# Design review: a minibinder for a Streptomyces oxidoreductase

The target was an LLM class flavin-dependent oxidoreductase from Streptomyces, possibly a single domain of it.

Target sequence: MPWRGRGARMEEILDVLDHVWSGSSAEYKGALWTIPSAHIETLPVQRPRPPVLLGGFTPATLERIGRRADGWAGVGLPVPQLAYVISQIREIAEAAGRDPDALRTVVRVNPVVNAEAAPSDAVPHRGTVVQVSDYLLAAHAAGADEVLIDLQQTARNAEELTDLAHRFHEQLSKG

Starting binder: DVERLVREFDRLASRLEDRFGIPVEPELPVSFPFDDDGRVRRPRLVLVLFLQDGEVVLAARIDDDDD

Modelled complex:
Amino acid sequence: MPWRGRGARMEEILDVLDHVWSGSSAEYKGALWTIPSAHIETLPVQRPRPPVLLGGFTPATLERIGRRADGWAGVGLPVPQLAYVISQIREIAEAAGRDPDALRTVVRVNPVVNAEAAPSDAVPHRGTVVQVSDYLLAAHAAGADEVLIDLQQTARNAEELTDLAHRFHEQLSKG
Amino acid sequence: DVERLVREFDRLASRLEDRFGIPVEPELPVSFPFDDDGRVRRPRLVLVLFLQDGEVVLAARIDDDDD
């Protein structure tokens, strides 16, 4: 395993995931999808499998996203870089005969949230709710369909998590 | 409800680790999806599994959206 390049390992993982979710193994299908069948049978909109998003922004990764992934899992890059990566993935998807609007861009940040303002070049890694929210609104304007905020570096329990999520929701709703 | 979904995704992670010998890291970020008008929708928890140092992300919604 240490001898394999990351690209080759990634293709191998994707091939196995395709196999697992293609229905090639009835046992895997049954075992993996034993979420309450009553809820699954009655859901009006349902993906039968989790979407697979790929991260990174090397040319090889972008090609792989456009060719076979469900979308891009972006990180807290400067907004012009986010816009560039999104445009490249869409062009690659079109060239591969895919609908570029079918690919989803999700930007994930993992901030340390404080009451004191951070320098602008530390955002979105650290900052106030306002600073991080302003970054996320700009990321959306650049093409992100959804933003994920991992609050584990700040929130220590469910109460703090819920409070922070409400504060972010309030701030994102103002802009 | 959330605990049930987390348990089922932990079982998935375990089976993936057993089959492929790679670490799988589950996380529970808060999702803020945007609509066509640019307004943010109600926040939701999302279960995310990271494989291979976060280069592969499997995502599923953890919301009580049983219509």

All structures and outcomes here were computed, and none was tested by experiment.

## The binder's helix and fourth strand

Trial 1 applied p.Arg4Glu + p.Glu55Gly to the starting binder, the initial parent. Arg4 had no stable target contact, while Glu55 lay against target Met10 and shared a backbone hydrogen bond with target Gly55. Predicted binding was essentially unchanged, so the parent stayed. Glu4 made no lasting contact and the new glycine only grazed the target. The pose shifted, however, and binder Asp53 formed salt bridges with target Arg6 and Arg9, perhaps compensating.

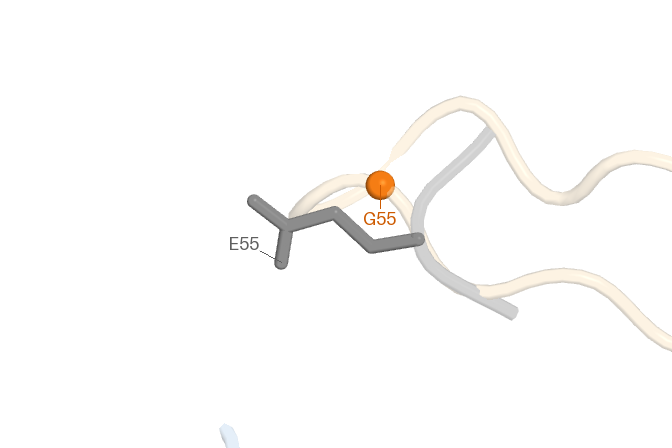
Close-up of p.Glu55Gly with the old binder overlaid on the new pose, the old side chain gray and the new residue orange; target residues, blue in close-ups, are too distant to appear. Here and below, any dashes link polar atoms that lie close in one sampled model; the text goes by what most predictions agree on, which may be fewer bonds.

Trial 2 made p.Ala59Gln in the fourth strand, where the alanine only brushed target Pro50 and Pro51. This was a predicted gain and became the parent. The pose shifted, and Gln59 hydrogen-bonded to target Glu146. Its longer side chain probably helped by bringing an amide within reach of that carboxylate.

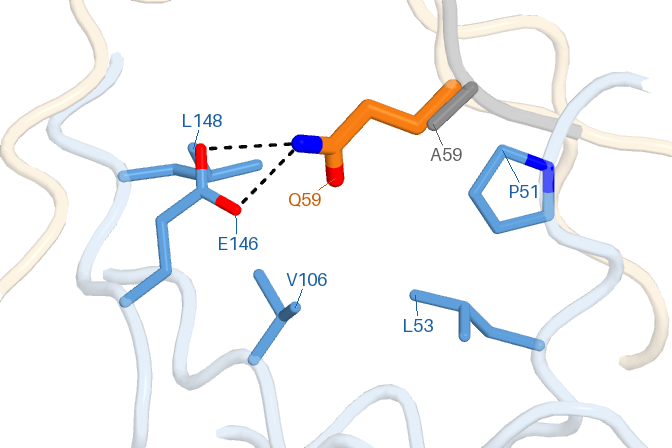
The p.Ala59Gln site with target Pro51, Leu53, Val106, Glu146 and Leu148.

Trial 3 combined p.Leu16Asp + p.Val57Glu. Leu16, in the binder's helix, rested on target Leu17; Val57 paired its backbone with target Leu53 and contacted the side chains of target Leu53 and Ala73. The pair was predicted to weaken binding and was dropped. No reliable pose emerged. Placing carboxylates against nonpolar surfaces, where they lose water without gaining a partner, was the likely cost, though neither substitution was tested alone.

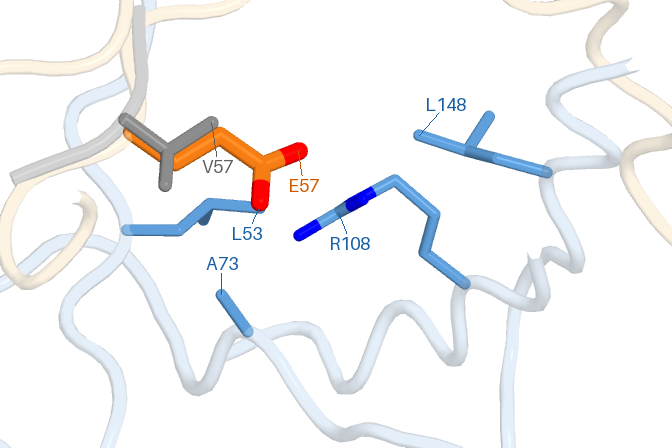
The p.Val57Glu site with target Leu53, Ala73, Arg108 and Leu148.

## Binder loops and the target's arginines

In trial 4, the substitutions were p.Glu27Gln + p.Gln52Tyr. Glu27 formed a salt bridge with target Arg108 but also sat near the like-charged target Asp150. Gln52, in a loop, skimmed target Arg9, Met10 and Ile13. The pair was computed to be neutral, leaving the parent in place. Gln27 gave up both the attraction and the repulsion, which may have cancelled. Tyr52 hydrogen-bonded to target Arg9 and leaned on it and target Ile13, while binder Val46 lost touch with target Leu148.

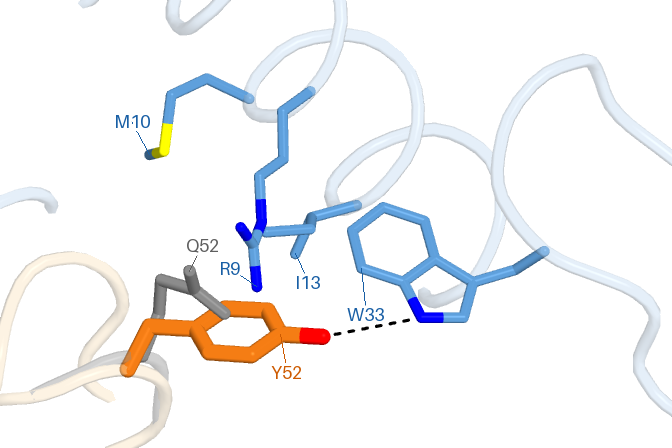
The p.Gln52Tyr site with target Arg9, Met10, Ile13 and Trp33.

Trial 5 introduced p.Phe20Trp + p.Val40Arg. Phe20, in the helix, contacted target Val16, Trp33 and Ile35, and the loop residue Val40 lay against target Leu172 and Ser173. The result was a large predicted loss, and the parent was retained. The variant could not be placed with confidence. The larger indole may have crowded its site, or the arginine's charge may have suited the leucine surface poorly; the trial could not separate these explanations.

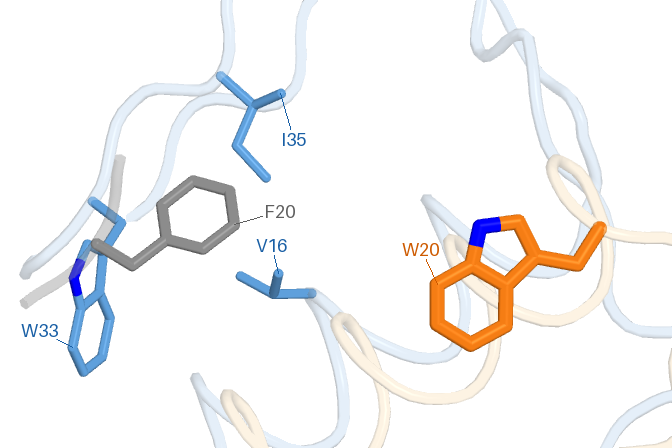
The p.Phe20Trp variant overlaid on the parent's pose, with target Val16, Trp33 and Ile35.

Trial 6 tested p.Phe50Glu in the third strand, where the ring lay against target Arg108. It was expected neither to help nor to hurt, and was not kept. Glu50 formed a salt bridge with the same arginine. Because arginine can partner either an aromatic ring or a carboxylate, this was plausibly an even exchange.

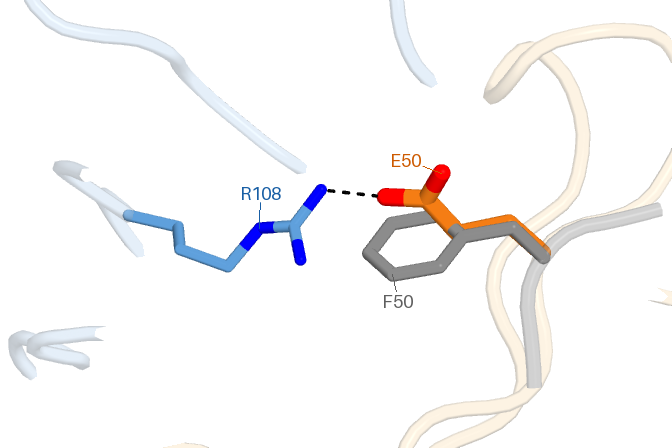
The p.Phe50Glu site with target Arg108.

## Along the binder's strands

Trial 7 made p.Leu58Thr, replacing a fourth-strand leucine that contacted target Trp21 and Val52. Predicted binding held level, and the parent stayed. Thr58 kept both contacts and added a hydrogen bond to the backbone of target Pro51. Its methyl group and hydroxyl apparently let a smaller residue serve about as well.

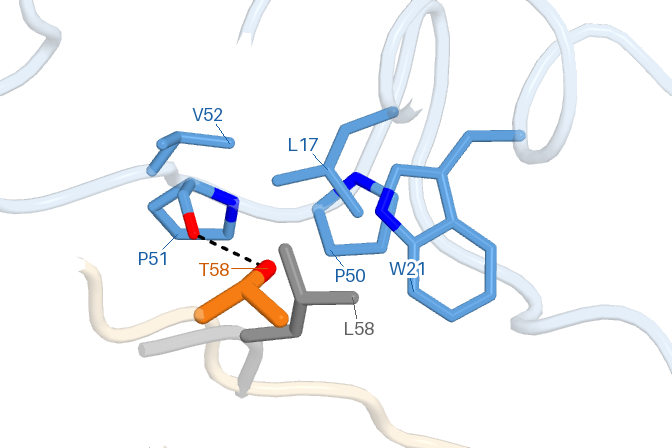
The p.Leu58Thr site with target Leu17, Trp21, Pro50, Pro51 and Val52.

Trial 8 paired p.Glu27Asp + p.Ala60Leu. Glu27 still sat near target Arg108 and Asp150, and Ala60 had no persistent contact. The computed effect was negligible, so neither was adopted. Asp27 preserved both the salt bridge and the like-charge approach, adding a hydrogen bond to target Gln152, while Leu60 reached target Pro50. The contacts did not explain why these additions brought no benefit.

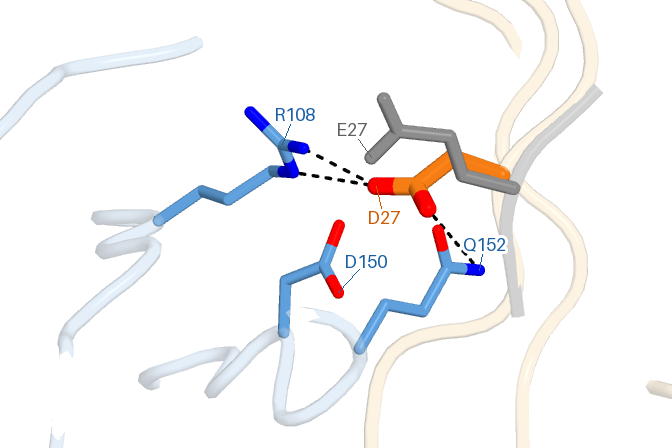
The p.Glu27Asp site with target Arg108, Asp150 and Gln152.

Trial 9 returned to the ring resting on target Arg108, with p.Phe50His. This too left predicted binding about the same and was set aside. His50 scarcely reached the arginine. Since phenylalanine, glutamate and histidine fared alike, this contact probably contributed little.

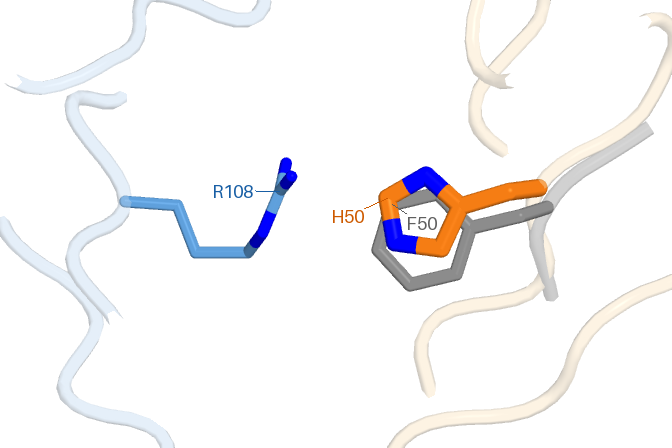
The p.Phe50His site with target Arg108.

In trial 10, p.Arg61Ala removed a positive binder charge near target Arg104. Neither gain nor loss was predicted, and the parent stood. Ala61 had no stable contact. The repulsion was probably weak, as it had also vanished in trials 6, 7 and 9 with Arg61 still present.

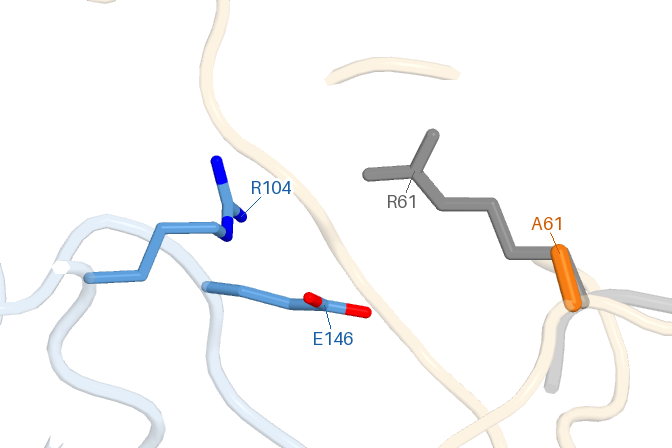
The p.Arg61Ala site with target Arg104 and Glu146.

Trial 11 applied p.Pro29Ala just before the second strand, where the proline sat against target Leu148 and Asp150. It was computed to be neutral and was not carried forward. Ala29 only grazed those residues and target Ile149, while binder Glu27 settled against target Asp150. The proline ring thus seemed dispensable.

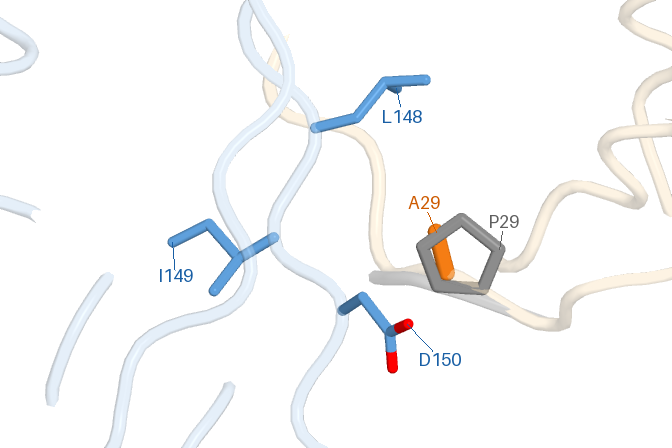
The p.Pro29Ala site with target Leu148, Ile149 and Asp150.

## Nonpolar surfaces of the target

Trial 12 combined p.Arg15Phe + p.Val56Ile. Arg15, in the helix, made only glancing contact with target Ile40, and Val56 touched target Met10 and Leu54. The pair was predicted to strengthen binding and became the parent. Phe15 settled on target Leu43, while Ile56 kept the valine's contacts and extended to target Ile13 and Leu14. Both plausibly buried more nonpolar surface, but their separate contributions remained unknown.

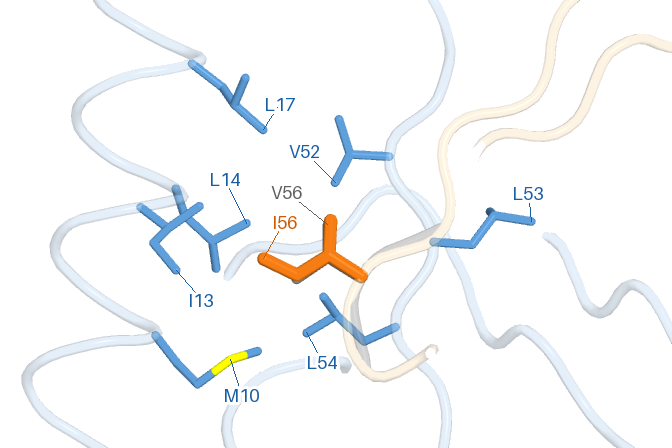
The p.Val56Ile site with target Met10, Ile13, Leu14, Leu17 and Leu54.

Trial 13 tried p.Glu27Gln + p.Val57Ala. Glu27 again faced target Arg108 and Asp150, and Val57 contacted target Leu53 and Ala73. Predicted binding did not move appreciably, so the parent remained. Gln27 lost the salt bridge and the repulsion. Ala57 lost its side-chain packing but kept the backbone hydrogen bond to target Leu53, suggesting that strand pairing mattered more here than bulk.

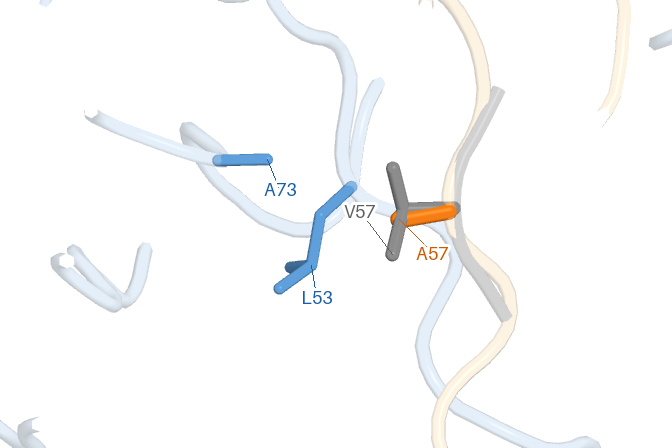
The p.Val57Ala site with target Leu53 and Ala73.

Trial 14 made p.Phe32Ile in the second strand. Phe32 paired its backbone with target Val147 and filled a pocket lined by target Val147, Ile149, Ala165, Phe168, His169 and Leu172. The substitution was computed to be unfavorable and was discarded. Ile32 kept the backbone bond, but its side chain reached only target Phe168 and Leu172. The shorter, branched residue probably left the pocket underfilled.

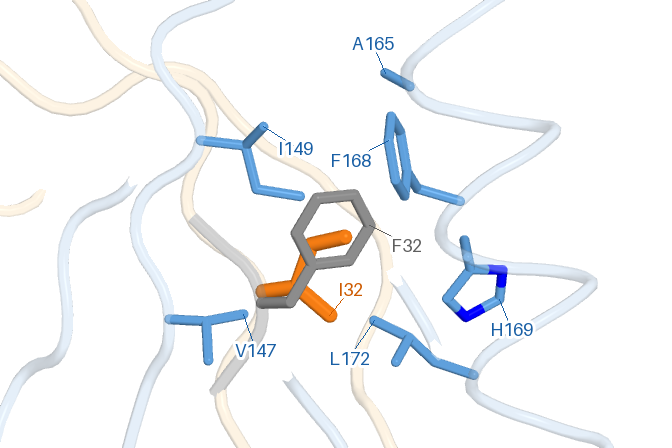
The p.Phe32Ile site with target Val147, Ile149, Ala165, Phe168, His169 and Leu172.

Trial 15 joined p.Phe20Leu + p.Arg61Ser. In this parent, Phe20 rested on target Trp33, and Arg61 had no consistent contact. The pair was expected to help and became the parent. Leu20 contacted target Trp33 and Ile35 and made a backbone hydrogen bond to that tryptophan, while binder Arg11 gained a hydrogen bond to the backbone of target Thr42. Ser61 found no stable partner. A smaller residue at position 20 may have seated the helix better, which would fit trial 5, though neither trial isolated that position.

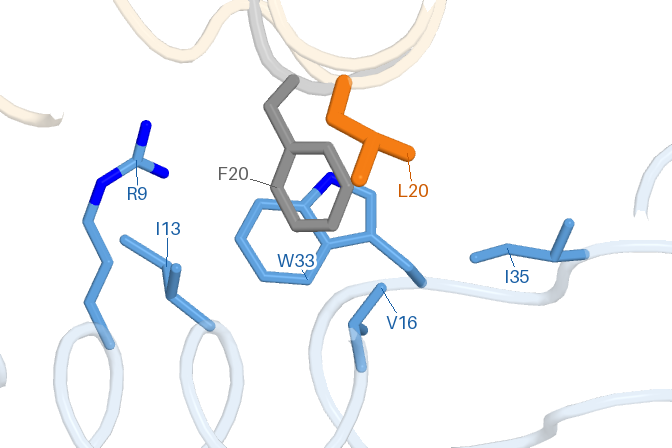
The p.Phe20Leu site with target Arg9, Ile13, Val16, Trp33 and Ile35.

## The assembled interface

The best design carried p.Arg15Phe + p.Phe20Leu + p.Val56Ile + p.Ala59Gln + p.Arg61Ser. It showed a large predicted gain over the start, with a confidently modelled interface.

Final binder: DVERLVREFDRLASFLEDRLGIPVEPELPVSFPFDDDGRVRRPRLVLVLFLQDGEIVLQASIDDDDD

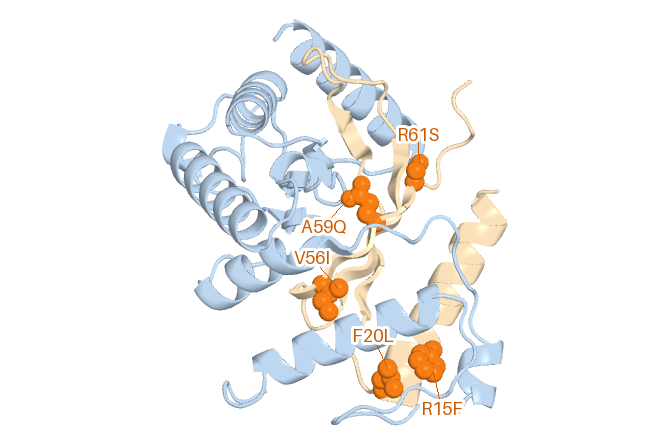
The final complex, with the target pale blue, the binder pale orange and side chains differing from the start as orange spheres.

## What the predictions favored

The modelled interface rested on backbone pairing along two target strands. Binder Val30, Phe32 and Phe34 paired with target Ile149, Val147 and Asp145, and binder Glu55 and Val57 with target Gly55 and Leu53. The predictions favored a pocket-filling aromatic at binder position 32 and a hydrogen-bonding glutamine at 59, facing target Glu146; both were supported by single substitutions. Binder Phe34, against target Leu137 and His140, was never varied.

Evidence from paired substitutions favored nonpolar binder residues elsewhere: phenylalanine at 15 against target Leu43, leucine at 20 against target Trp33 and Ile35, and isoleucine at 56 against target Met10, Ile13, Leu14 and Leu54. Binder positions 27, 29, 50, 58 and 61 tolerated the replacements tried, and adjusting charges near target Arg104, Arg108 and Asp150 brought no predicted benefit on its own.

The predictions argued against shrinking binder Phe32. With less certainty about the individual culprits, they also disfavored tryptophan at binder position 20 and charges at 16, 40 and 57, where the binder met largely nonpolar target surface.